# Fitting a helical minibinder to a polyketide cyclase

A protein surface that mixes oily and charged side chains poses an awkward chemical problem. A binder has to cover the hydrophobic groups closely while leaving each nearby charge either a partner or access to water. The site here, on a polyketide cyclase from Branchiibius (possibly a single domain of it), offered aromatic and aliphatic residues on strands, loops and a helix, with lysine, arginine and glutamate among them.

Target sequence: MADKPTPNNLQAEIEVDAPPEKVWALVSDLPAMARWSPQTFKTFLRGSGKGAKMININKAGWRIWPTTSMIKDFEPNTRLMFKVRENKARWSYDLEPLDGGSRTKIVETRDVSGGTSGISHFLIDKFFGGNSKFESVLQTDMNKTLQRIKTEVEAS

The binder was a 66-residue design with three helices.

Starting sequence: EAAKEIVKSAKMFVATLDEEERKEVAKSLEKYAEEIKKKINSKEELFSYFILLLMIYLLKFYPKKN

Predicted structure:
Amino acid sequence: MADKPTPNNLQAEIEVDAPPEKVWALVSDLPAMARWSPQTFKTFLRGSGKGAKMININKAGWRIWPTTSMIKDFEPNTRLMFKVRENKARWSYDLEPLDGGSRTKIVETRDVSGGTSGISHFLIDKFFGGNSKFESVLQTDMNKTLQRIKTEVEAS
Amino acid sequence: EAAKEIVKSAKMFVATLDEEERKEVAKSLEKYAEEIKKKINSKEELFSYFILLLMIYLLKFYPKKN
């Protein structure tokens, strides 16, 4: 094995029995993200839409850390993307209409192709036991996020 | 060494916030720090508590960018 762990992009998807407009109403309500994001404790939002600043207090078990993000894409019923300043990760939620628009496919992506900071690497090693375990936990949390979105949208 | 990276990361975060944002975030972190102070049972929880105290200190005292 010649490599050092390189961060991998991660993706999850789910199909929701609701039109994209209904899914978007939940996903785009960024201050309420803590309700379905297992890693979000509290969100402060400054501005709206593309260019808005999002301040998150993140939580994973006993771990808590703040981040700042900028909303880079805010396309109603279609796409939300924000970039986390501290670790350079790009999180996106793409909504694809299915069955003539009666249902929606949500694709959640974490793109780290631009790299991550050294502090991120240290914290991953100390708190998660390495990058591979960290990415496994993230994949699980991404799936949980999508399931929570599905449950909330379909129950409303 | 690890502490230096954490302090650097915390300073970078605080530098992105204006005075009003710093007050709001500090208030939220202070409430959480009071809660976990009563429940600290492990080295990991103590470490998290010290990071919270560092962040709160920086939010209150770290120089604001023009």

All structures and binding outcomes here were computed, and none was measured. A script chose the swaps, and each mutant was compared with the parent sequence, meaning the best design up to that point.

## M12->V and D18->P

The binder's M12, in helix 1, made a backbone hydrogen bond to target R85, while D18, in the following loop, only grazed target R46. Per the model, binding fell after M12->V and D18->P.

The mutant had no reliable pose from which to read contacts. Valine is a poor helix former and proline restricts the backbone, so either might have disturbed this corner. Both swaps were dropped.

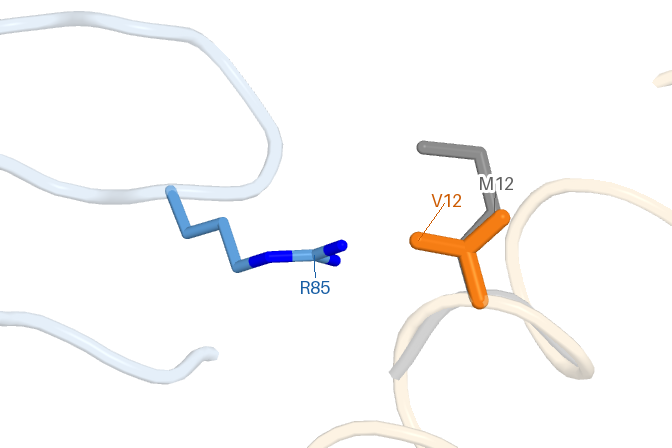
M12->V near target R85, with the mutant laid onto the earlier pose, the old side chain in gray, the new one in orange and the target in blue. Dashes in these pictures mark polar contacts in a single prediction; the text follows the consensus of the predictions, so the two can differ.

## M12->Y and L29->Y

This mutant paired M12->Y, at the residue hydrogen-bonded to target R85, with L29->Y in helix 2, where leucine lay against target I57. The prediction was that the pair made the design bind better.

Y12 packed against target R85 and E86, and Y29 reached I64 as well as I57. The broad rings probably covered more surface, though neither swap was tested alone. Both entered the parent sequence.

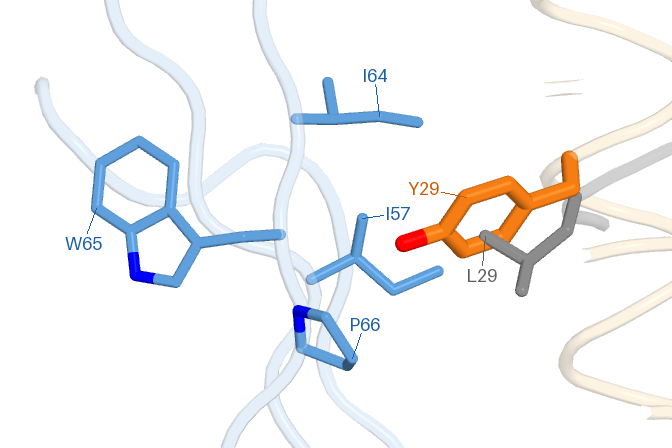
L29->Y beside target I57, I64, W65 and P66.

## F50->Y

The binder's F50, in helix 3, had no lasting contact with the target. In silico, F50->Y lowered affinity sharply.

No trustworthy pose emerged, and the contacts offered no explanation of why one added hydroxyl should matter in this sequence. The parent kept F50.

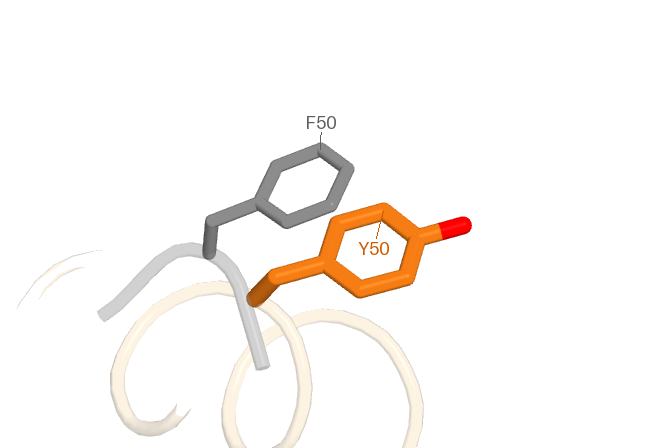
F50->Y, with no target residue near enough to draw.

## E5->L and E45->Y

E5 in the binder's helix 1 rested on target F122, and E45 in helix 3 packed against and hydrogen-bonded to target W62. The variant carrying E5->L and E45->Y showed about the same predicted binding as its parent.

L5 and Y45 packed on the same partners, but the hydrogen bond disappeared, as did the binder's Y29 contact with target I64. Any benefit from greasier side chains may have been offset. Neither swap was kept.

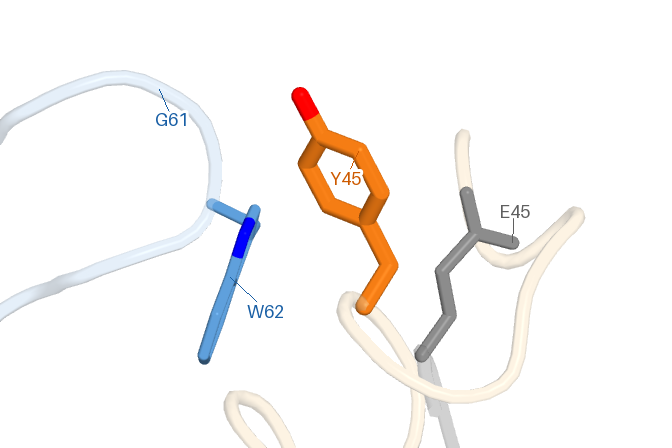
E45->Y beside target G61 and W62.

## S28->T

The binder's S28, in helix 2, only brushed target F41, K42, F44 and I57. The computed outcome of S28->T was a loss of binding.

T28 packed on F41, but the pose shifted. Amid several rearranged contacts, binder Y12 left target E86 and binder T16 lost its backbone hydrogen bond to target K53. The extra methyl group may have been hard to accommodate, and serine stayed.

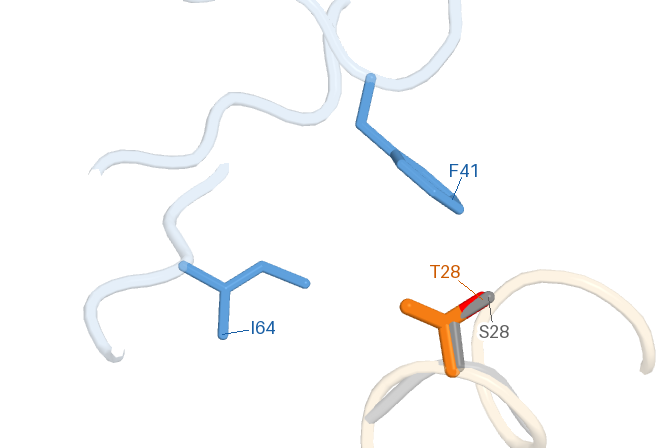
S28->T near target F41 and I64, with the old binder laid onto the new pose.

## T16->G

At the end of helix 1, the binder's T16 made a backbone hydrogen bond to target K53 and leaned on R85. In the model, T16->G rendered the binder much stickier toward the target.

G16 kept the hydrogen bond and gave up the R85 contact, while binder Y32 gained a contact with target K59. Glycine often suits the end of a helix, and removing the side chain may also have let the backbone settle more comfortably against the target. G16 joined the parent sequence.

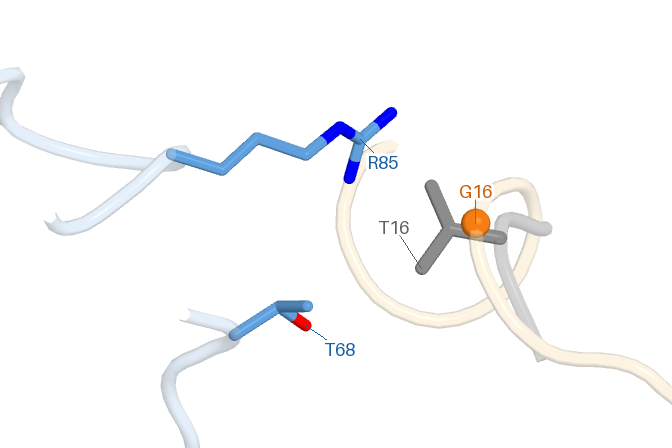
T16->G near target T68 and R85.

## S9->R and Y32->L

S9 in the binder's helix 1 scarcely reached target I119 and L123. Y32 in helix 2 packed against target F41, K59, W62 and I64 and hydrogen-bonded to the W62 backbone. Modelled binding moved upward after S9->R and Y32->L.

R9 packed on target E86, I119 and L123 and hydrogen-bonded to the backbone of P66. Arginine plausibly suited this pocket because its long stem can lie against hydrocarbon while its tip donates hydrogen bonds. L32 retained only F41, but binder E44 and S48 picked up contacts with W62. The credit could not be divided, and both swaps were carried forward.

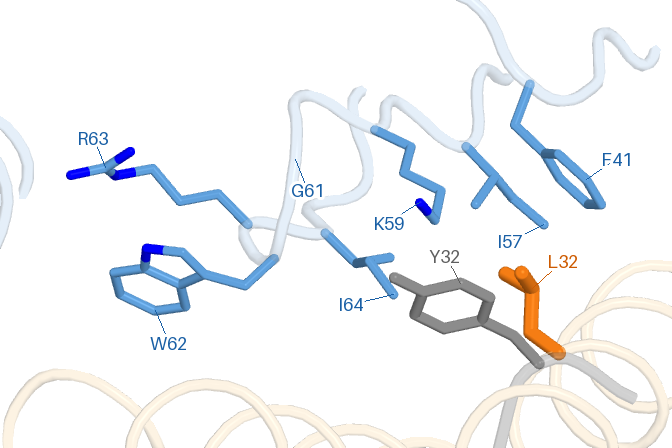
Y32->L among target F41, I57, K59, G61, W62, R63 and I64.

## V25->L and E45->R

The binder's V25, in helix 2, sat on target F44, while E45 now made only glancing contact with target W62. Together, V25->L and E45->R were predicted to make the design bind far worse.

L25 added target I55, and R45 packed on W62. Helix 1, however, lost the R9 hydrogen bond to target P66, along with the contacts of I6 with target F127 and Y12 with target E86. Added bulk at either position may have levered it out of place. The pair was discarded.

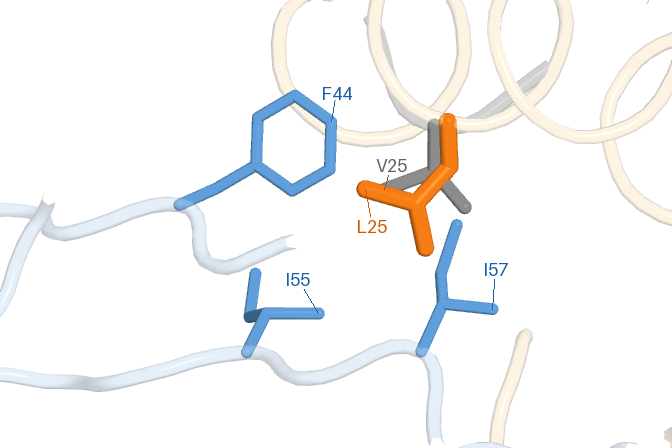
V25->L beside target F44, I55 and I57.

## A2->E

Near the binder's N-terminus, A2 touched target F122. Computationally, A2->E lowered affinity.

E2 held on to F122 and formed a salt bridge with target K126, but binder I6 lost target F127. An exposed salt bridge often earns little because water already satisfies both charges, and this one may not have repaid the lost packing. Alanine remained.

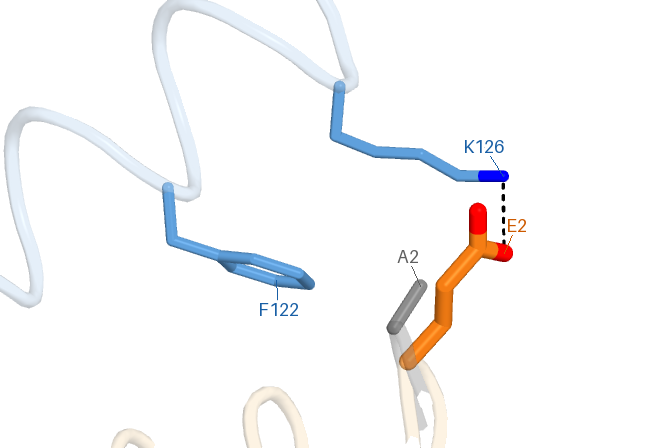
A2->E beside target F122 and K126.

## E21->Y

E21 in the binder's helix 2 lay against target R46, K53 and I55 and formed a salt bridge with K53. The E21->Y variant showed greatly reduced binding in the prediction.

Y21 packed on target F44, R46 and I55 and hydrogen-bonded to the backbones of R46 and K53, but the salt bridge was gone. Binder R9 also lost its hold on target P66 and I119. A neutral ring was probably a poor substitute for an acid in this basic patch, and E21 stayed.

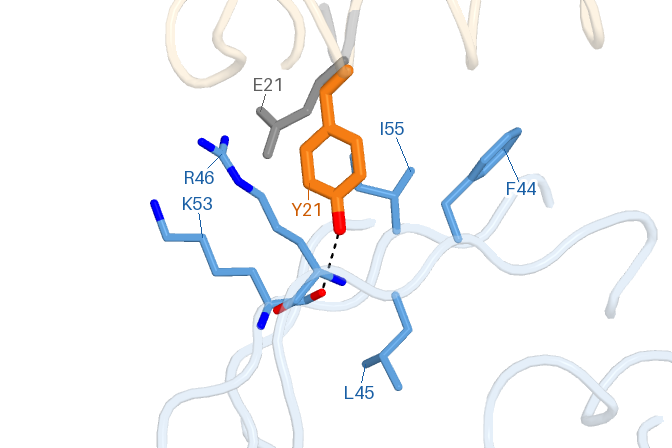
E21->Y among target F44, L45, R46, K53 and I55.

## F50->Y

This swap came up again in the updated parent, where the binder's F50 still made no steady target contact. This time the computed outcome of F50->Y was no real change in binding.

Y50 did not engage the target either, and was not kept. The contrast with the earlier result suggested that the effect depended on the surrounding sequence, or that the earlier prediction was fragile.

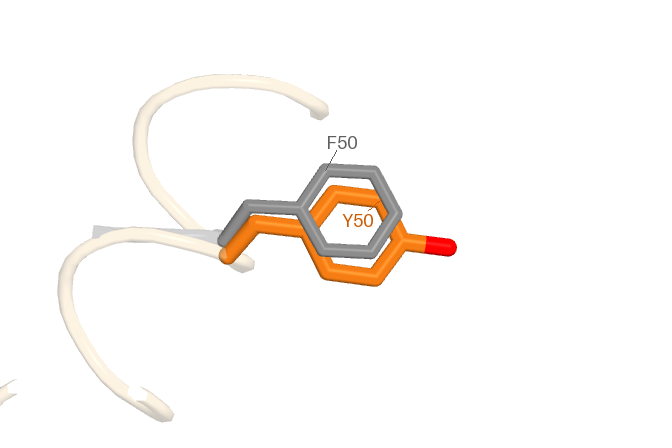
F50->Y, with no target residue within drawing range.

## G16->A and L17->F

The binder's G16 made its backbone hydrogen bond to target K53, and the loop residue L17 packed on target I55. G16->A with L17->F left the modelled binder far less sticky.

Both contacts survived, but binder R9 moved its hydrogen bond from the backbone of target P66 to that of E86. Crowding at this turn would fit the earlier preference for glycine over threonine, although the phenylalanine could equally have been responsible. Neither swap was adopted.

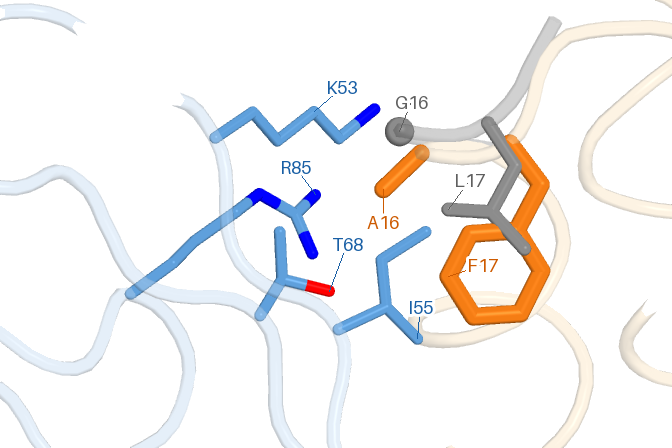
G16->A and L17->F near target K53, I55, T68 and R85.

## E21->D

E21->D shortened the binder's acid that bridged to target K53 and packed on R46 and I55, without changing its charge. Per the model, binding moved downward.

D21 still touched I55, but formed its salt bridge with R46 instead of K53. Since tyrosine had also lost the K53 bridge, the position seemed to need both the charge and the reach of glutamate. The parent was unchanged.

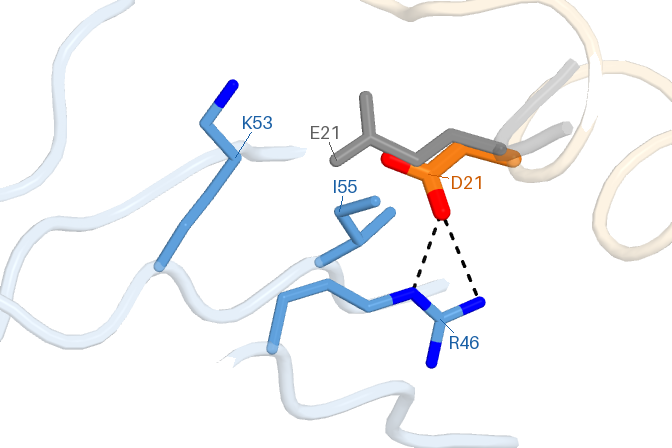
E21->D beside target R46, K53 and I55.

## F47->M

In helix 3, the binder's F47 packed against target F127. The prediction was that F47->M made the design bind much as before.

M47 kept F127 and also touched target W62, suggesting that a flexible hydrophobic chain could stand in for the ring. With no clear gain, F47 was retained.

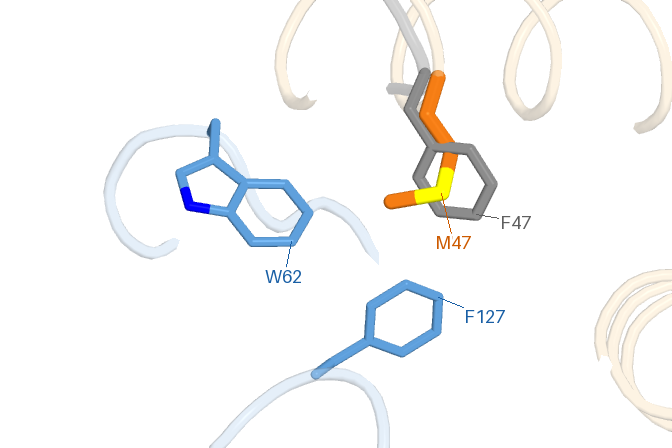
F47->M beside target W62 and F127.

## R9->A and L32->Y

The binder's R9 hydrogen-bonded to the target's P66 backbone and packed on E86, I119 and L123, while L32 rested on target F41. In silico, R9->A with L32->Y lowered affinity.

A9 hardly reached I119 and L123, while the restored Y32 regained target K59 and I64. This echoed the earlier comparison, again favoring arginine with leucine over a small residue with tyrosine, without separating the two positions. R9 and L32 stayed.

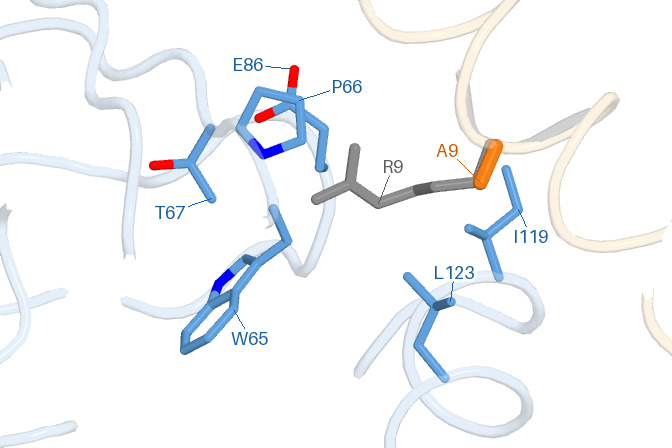
R9->A near target W65, P66, T67, E86, I119 and L123.

## E35->K

The binder's E35, in helix 2, had no consistent target partner. The E35->K variant showed essentially unchanged predicted binding.

K35 found no partner either, so the charge reversal probably lay too far from the interface to matter. It was not carried forward.

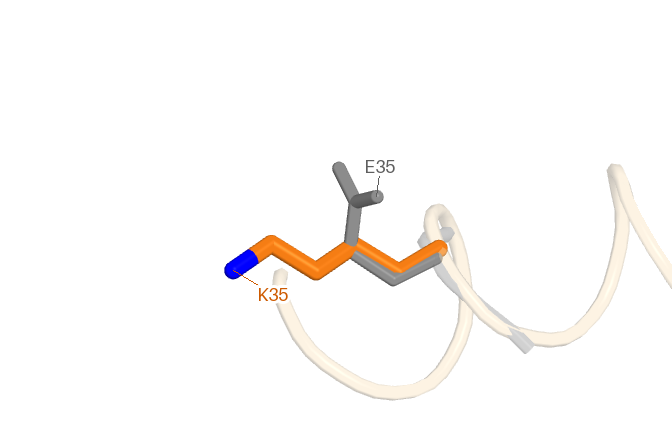
E35->K, with no target residue close enough to draw.

## What the predictions favor at this site

The best design carried S9->R, M12->Y, T16->G, L29->Y and Y32->L. It had a confidently modelled interface and far better predicted binding than the start.

Final sequence: EAAKEIVKRAKYFVAGLDEEERKEVAKSYEKLAEEIKKKINSKEELFSYFILLLMIYLLKFYPKKN

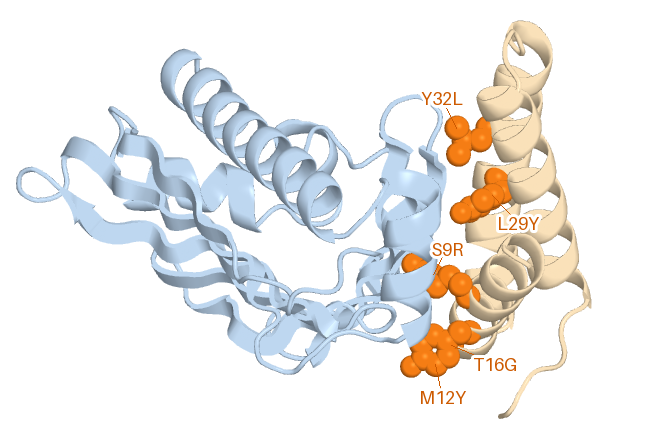
The final complex, with the target in pale blue, the binder in pale orange and the side chains that differ from the start as orange spheres.

The predictions favored glycine at binder position 16, with its backbone bonded to target K53, and glutamate at 21, long enough to pair with that lysine's charge. They also favored two pairs whose members were never separated: tyrosines at 12 and 29, against target R85/E86 and I57, and arginine at 9 with leucine at 32, the former reaching the P66 backbone and the latter covering F41.

Hydrophobic side chains carried much of the remaining interface. Binder F13 and L17 covered target I55, V25 met F44, and L52 met I64, while I6 and F47 lay on F127. Methionine served about as well at 47.

The predictions argued against a branched residue at 28, an acid at 2, and a shorter acid or a ring at 21. They also disfavored the paired enlargements at 16 and 17 and at 25 and 45. Several of these mutants gained a local contact while loosening one in helix 1, so the model favored additions that left the existing fit intact, particularly the hydrogen bond from binder R9 to target P66.